Fitting a nanobody to a bacterial response regulatory domain

This site posed the problem of covering nonpolar surface while also accommodating the charged and polar groups around it. Valines, an isoleucine, a proline and a tryptophan lay among lysines, arginines, a glutamate and loops with backbone available for hydrogen bonding. The target was a response regulatory domain-containing protein from Pseudomonadota, and the binder was a 113-residue nanobody. All structures and binding effects here were computed, not measured.

Target sequence: MTSTPSSTHTDEQEYLYTALVVDDSAAIRKQLELELRSANIKAEFAETGEEALEKSAQKLYDLIFLDVIMPGIDGYEVCRKMRTSKAMKKTPIIMLSGKTSPLDEVQGVIAGASTYLTKPVQPEQFQKTLTRVSKWLTNFAR

Starting nanobody: QVQLQESGGGLVQAGGSLRLSCAASGNTFSFEVMGWYRQAPGKEREFVAAISNFDDTLYADSVKGRFTISRDNAKNTVYLQMNSLKPEDTAVYYCASAGGEYWGQGTQVTVSS

In silico complex, binder last:
Amino acid sequence: MTSTPSSTHTDEQEYLYTALVVDDSAAIRKQLELELRSANIKAEFAETGEEALEKSAQKLYDLIFLDVIMPGIDGYEVCRKMRTSKAMKKTPIIMLSGKTSPLDEVQGVIAGASTYLTKPVQPEQFQKTLTRVSKWLTNFAR
Amino acid sequence: QVQLQESGGGLVQAGGSLRLSCAASGNTFSFEVMGWYRQAPGKEREFVAAISNFDDTLYADSVKGRFTISRDNAKNTVYLQMNSLKPEDTAVYYCASAGGEYWGQGTQVTVSS
Repeated sequence: MTSTPSSTHTDEQEYLYTALVVDDSAAIRKQLELELRSANIKAEFAETGEEALEKSAQKLYDLIFLDVIMPGIDGYEVCRKMRTSKAMKKTPIIMLSGKTSPLDEVQGVIAGASTYLTKPVQPEQFQKTLTRVSKWLTNFAR
Repeated sequence: QVQLQESGGGLVQAGGSLRLSCAASGNTFSFEVMGWYRQAPGKEREFVAAISNFDDTLYADSVKGRFTISRDNAKNTVYLQMNSLKPEDTAVYYCASAGGEYWGQGTQVTVSS
């Protein structure tokens, strides 16, 4: 009943929160998994917008990282659909974007995004975002 | 069940100021993404400003530096402070929840030249 090596998640590690990481890049998913684990956040994954919607309908995640560009429906449409769910009205949704423009930021806000991170994701920027999320989660009655 | 109500609109001279309020009833919008939109006669509804559940703000280029969105979660209210108003700001202003699920009835802002 021992945990596996630190490179893999195990049920033995207690997590404070659970995140859904939605990105079609295995490298991004792995990077975010490691960063989230260091903050006691369990990462679960989706590779497409459709998979993300399916998983979020089955389980309430504490926060969501959502790639803008994905095969199938894009991250803005996924975010918009998530925000029509009463259970997800307040869930932090952080967009992952390779570029930022005034139009992209407006599209994200209209869809209901909480904030965004520019790819490639810098660890310092990511940890600042996690601090904001953690503060928000402690203030929000779960 | 959920209602949003805008107030604070009116007639103002160019260069003047107005403060719009959007109060929610029936449900709390504390910690939700909220926004202001506007529609001039014969034009499409357009984005004006938004405030995220992290209190990050975003503005349309046409209002940046002149308008300020804010919220008071204790009062379940979102505000739009509009300064240096121009005739092209004349429109019906709406507050809305993200995703477009809930909209207010709108408040008229008229800026005379």

Numbering is sequential along each chain and follows no antibody scheme. In the starting model, the binder's CDR2 lay against target Ser114, Thr115, Arg132 and Trp136, while CDR1 and CDR3 reached target Lys89 and Lys90. Binder Phe47, Ala50 and Leu58 covered the target helix bearing Val106, Val109 and Ile110. Each candidate was a single edit to the best design so far.

The first candidate modeled was S52N in CDR2, and it appeared to impair binding severely. Binder Ser52 had rested against target Ser114 and hydrogen-bonded to its backbone. The asparagine variant could not be placed reliably, so its contacts were unknown, but a longer amide may not have fitted where a small hydroxyl did. Serine stayed.

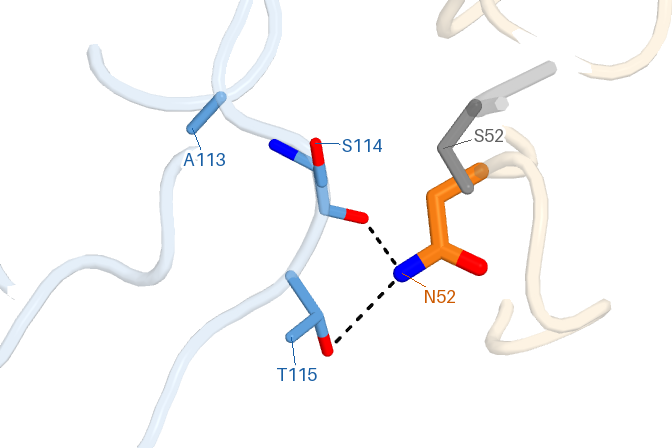
S52N beside target Ala113, Ser114 and Thr115, with the old side chain in gray, the new one in orange and target residues in blue. Here and below, any dashes link polar atoms that lie close in one sampled model; some don't hold up in repeat predictions, and the text doesn't count them.

Predicted binding by the T28R variant resembled that of the starting design. In CDR1, Thr28 had only grazed target Lys90. Arginine lay against that lysine and made a backbone hydrogen bond with it, but also brought two positive charges together, and binder Phe47 lost its contact with target Ile110. The gains and costs may have canceled, and the edit was not kept.

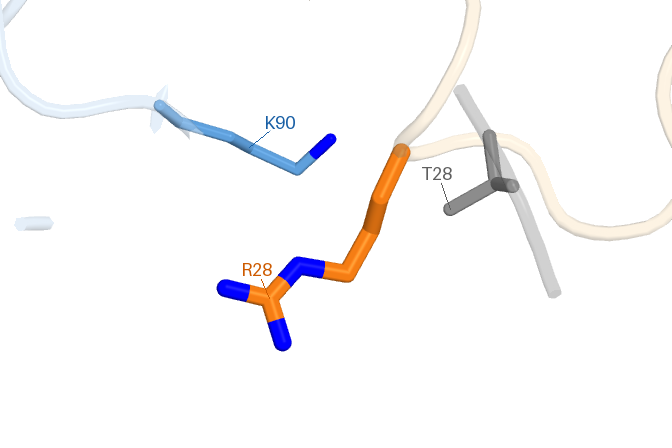
T28R beside target Lys90.

With the starting design still the baseline, N53D lowered predicted affinity. Asn53 in CDR2 had linked target Lys90, Ser114 and Trp136 through hydrogen bonds, and the variant gave no dependable pose. Aspartate is nearly the same shape but lacks the amide's hydrogen bond donor, which the backbone carbonyl of target Lys90 probably needed. The edit was dropped.

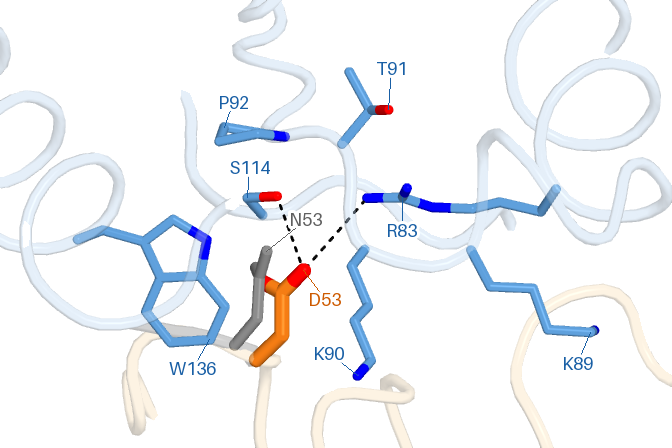
N53D among target residues including Lys89, Lys90, Ser114 and Trp136.

Carrying F31G, the binder was improved in predicted binding over the starting design. Phe31 in CDR1 had leaned on target Trp136, whereas glycine only brushed target Lys90, Trp136 and Phe140. The contacts did not explain the gain, though removing the ring may have eased crowding or let the loop bend more comfortably. This became the best design so far, and Gly31 was carried forward.

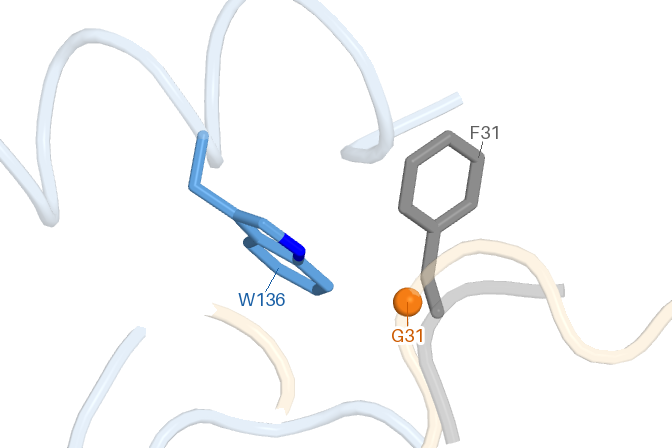
F31G beside target Trp136.

F54L, compared with the best design so far, was predicted to reduce affinity sharply. Phe54 in CDR2 had nestled among target Pro92, Ser114, Thr115, Arg132, Val133 and Trp136, with a backbone hydrogen bond to Arg132. No trustworthy complex emerged with leucine. Since leucine is also hydrophobic, the result suggested that this pocket favored the size and flat shape of the ring. Phenylalanine stayed.

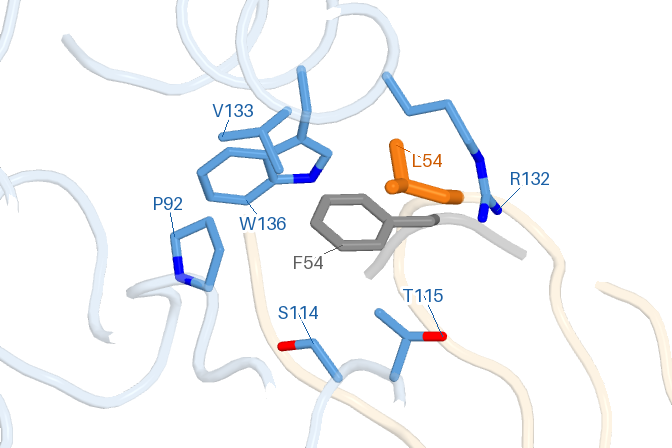
F54L laid onto the earlier design's pose, with target residues including Pro92, Val133 and Trp136.

The takeaway for E101R was that predicted binding deteriorated badly. Glu101 in CDR3 had formed a salt bridge with target Lys89, and the arginine variant's placement was uncertain. Reversing the charge presumably turned attraction into repulsion on a basic stretch of the target, and the edit was discarded.

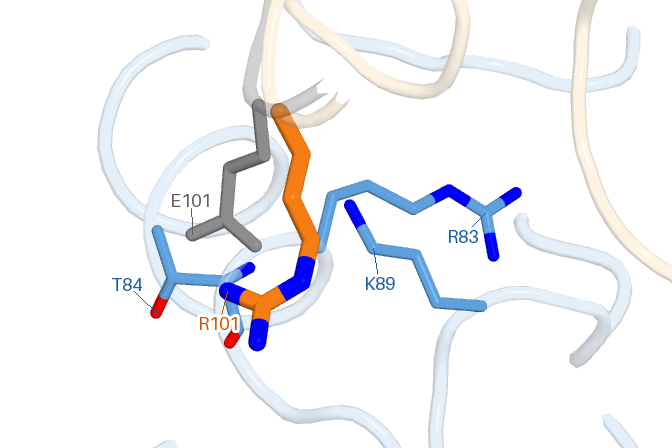
E101R laid onto the earlier design's pose, with target Arg83, Thr84 and Lys89.

Modeled next was D56W, which appeared to weaken binding. Asp56 in CDR2 had made a hydrogen bond to target Thr115 and a salt bridge with target Arg132. Tryptophan traded these for packing against target Ser114, Thr115 and Arg132, while binder Phe54 stopped packing against Arg132. The added bulk apparently did not repay the lost polar pairing, and aspartate was retained.

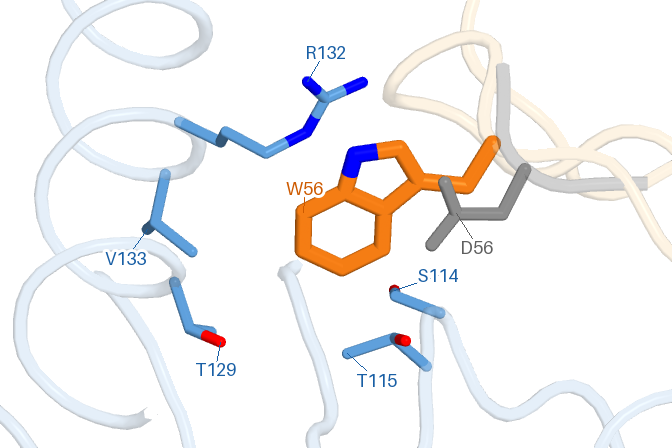
D56W near target residues including Ser114, Thr115 and Arg132.

Predicted binding by the L58Y variant far surpassed that of the best design so far. Leu58 in CDR2 had touched target Glu105, Val106 and Val109. Tyrosine kept Glu105 and Val109 and showed no new hydrogen bond, so the contacts alone did not account for the gain. A broad ring with a polar tip may have suited a helix face where a valine adjoins an acid. The best design so far now carried F31G and L58Y.

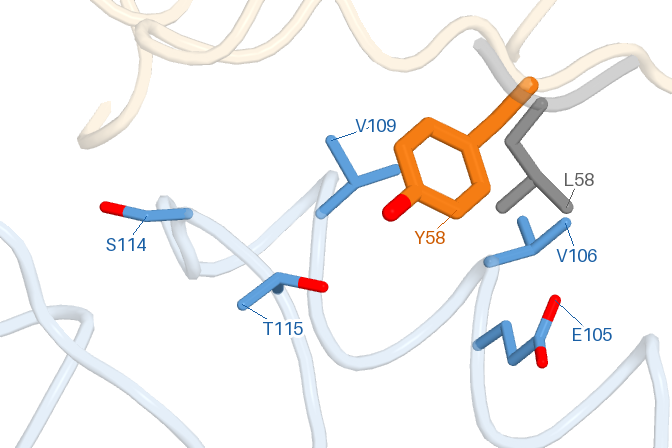
L58Y near target residues including Glu105, Val106 and Val109.

Against that new baseline, Y58R lowered computed affinity. Arginine still lay against target Glu105 and Val109, and it even added a salt bridge with Glu105. Exposed salt bridges often yield little because both partners must give up water, and a flexible chain probably covered the valine less well than a rigid ring. Tyrosine stayed.

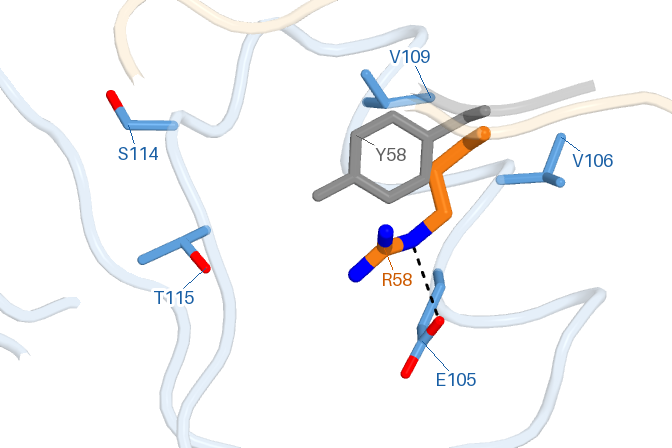
Y58R near target residues including Glu105, Val106 and Val109.

With F54G, the binder was greatly impaired in predicted binding relative to the best design so far. Glycine removed the whole side chain that had sat among target Pro92, Val133 and Trp136, and no convincing binding arrangement remained. An empty pocket and a looser CDR2 were plausible causes. The edit was not kept.

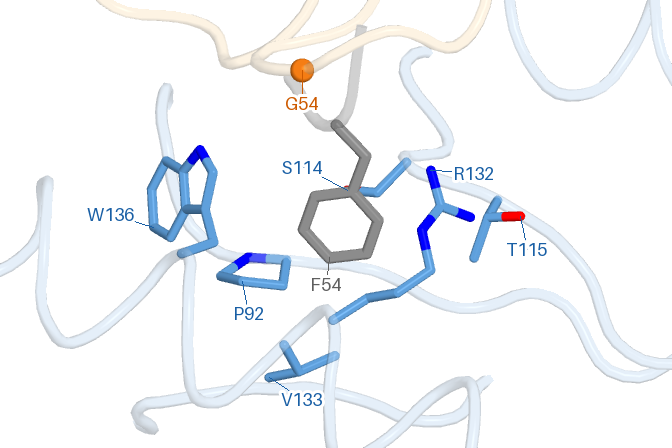
F54G laid onto the earlier design's pose, with target residues including Pro92, Val133 and Trp136.

G99E was predicted to reduce affinity compared with the best design so far. In that design, Gly99 in CDR3 made only glancing contact with target Arg80, Arg83, Thr84 and Ile110. Glutamate packed against Arg83 and made a backbone-to-backbone hydrogen bond with Ile110, but formed no salt bridge. These contacts left the loss unexplained, although the loop may have needed glycine's flexibility or small size. Glycine was retained.

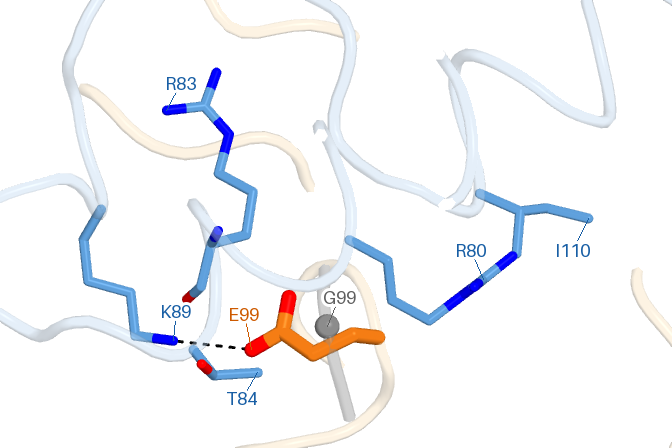
G99E near target Arg80, Arg83, Thr84, Lys89 and Ile110.

For V33P, the upshot was a steep fall in predicted binding. Both valine and proline at this CDR1 position sat against target Gly112, but with proline the neighboring binder Glu32 lost its packing against target Lys90. Proline restricts the backbone and removes an amide hydrogen, so it may have distorted the loop while keeping its own contact. Valine stayed.

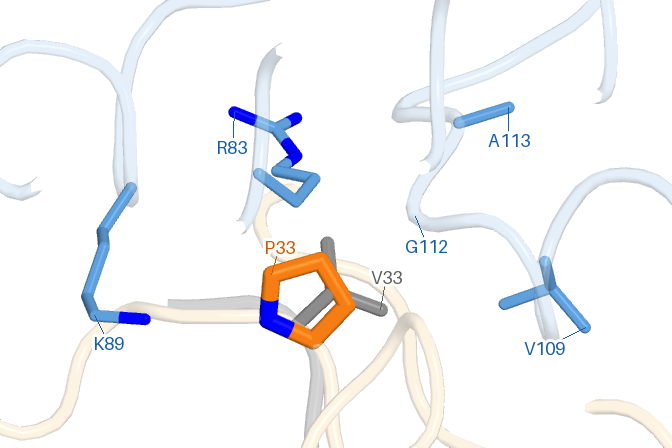
V33P near target residues including Val109, Gly112 and Ala113.

When D56T was modeled, it appeared to impair binding. Threonine hydrogen-bonded to target Arg132, but gave up aspartate's salt bridge to that residue and its hydrogen bond to target Thr115. Together with the tryptophan result, this suggested that the position favored a carboxylate able to engage both partners. The edit was dropped.

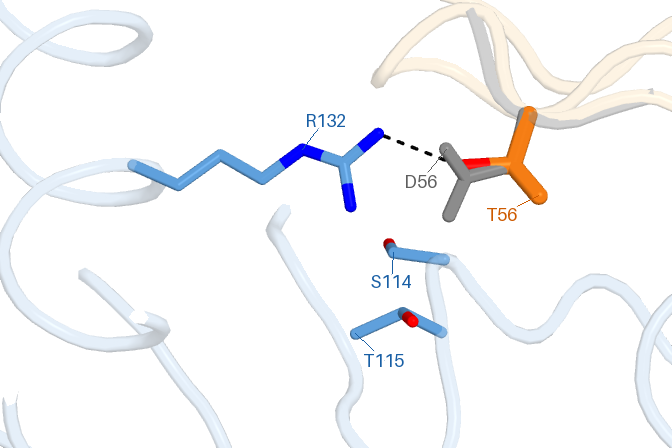
D56T beside target Ser114, Thr115 and Arg132.

Predicted binding by the F54Y variant trailed far behind that of the best design so far. Tyrosine only added a hydroxyl to the ring that had fitted against target Pro92, Val133 and Trp136, yet the variant could not be positioned with any certainty. The pocket may have offered that hydroxyl neither room nor a hydrogen bond partner. Phenylalanine was kept.

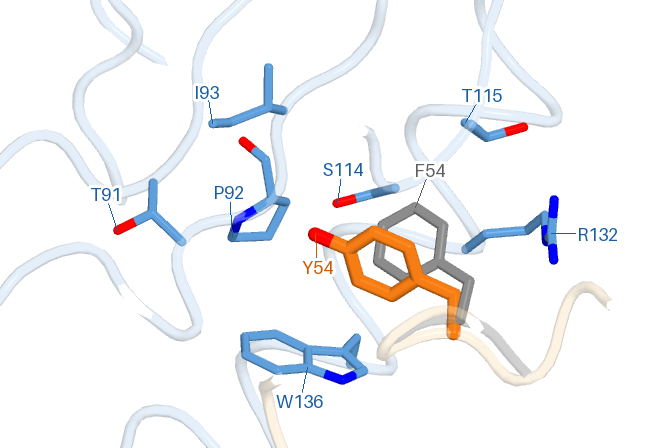
F54Y laid onto the earlier design's pose, with target residues including Thr91, Pro92, Ile93 and Trp136.

Relative to the best design so far, F54D lowered predicted affinity drastically. Phenylalanine's packing around target Pro92, Val133 and Trp136 gave way to an unreliable pose. Although target Arg132 was nearby, aspartate would likely have left the largely nonpolar pocket underfilled while placing a charge in it. This edit was discarded too.

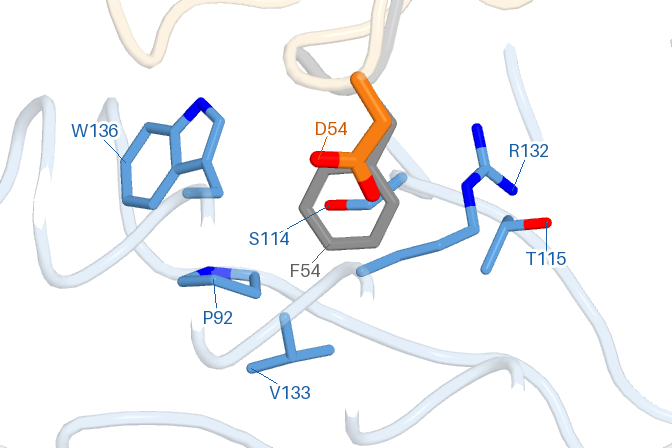
F54D laid onto the earlier design's pose, with target residues including Pro92, Arg132, Val133 and Trp136.

The best design overall carried F31G and L58Y. It was predicted to bind far better than the starting nanobody, and its interface was modeled with confidence.

Final sequence: QVQLQESGGGLVQAGGSLRLSCAASGNTFSGEVMGWYRQAPGKEREFVAAISNFDDTYYADSVKGRFTISRDNAKNTVYLQMNSLKPEDTAVYYCASAGGEYWGQGTQVTVSS

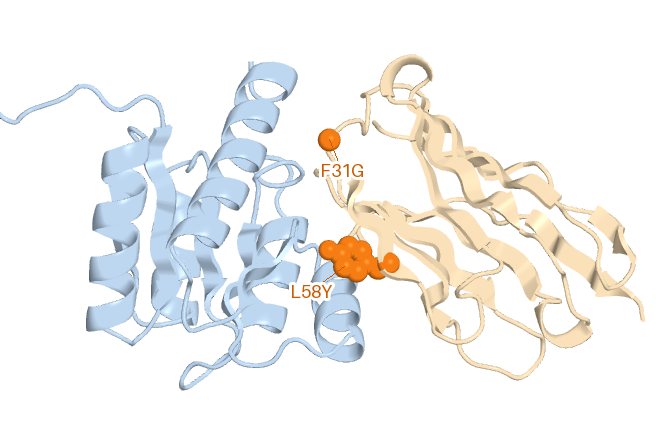
The whole final complex, with the target in pale blue, the binder in pale orange and the F31G and L58Y positions as orange spheres.

For this target, the predictions favored an interface built around the binder's CDR2. Position 54 needed phenylalanine in the pocket formed by target Pro92, Val133 and Trp136, with leucine, glycine, tyrosine and aspartate all faring far worse. Around it, the preferred binder residues were a small Ser52 against target Ser114, a hydrogen-bond-donating Asn53 by the backbone of target Lys90, and an aromatic Tyr58 over target Glu105 and Val109. Acids were favored where they paired with a specific base, binder Asp56 with target Arg132 and binder Glu101 with target Lys89, while glycine did better than the larger residue compared with it at binder positions 31 and 99. The predictions argued against proline at binder position 33, against removing or reversing those paired charges, and against assuming that extra bulk or a new salt bridge would strengthen binding.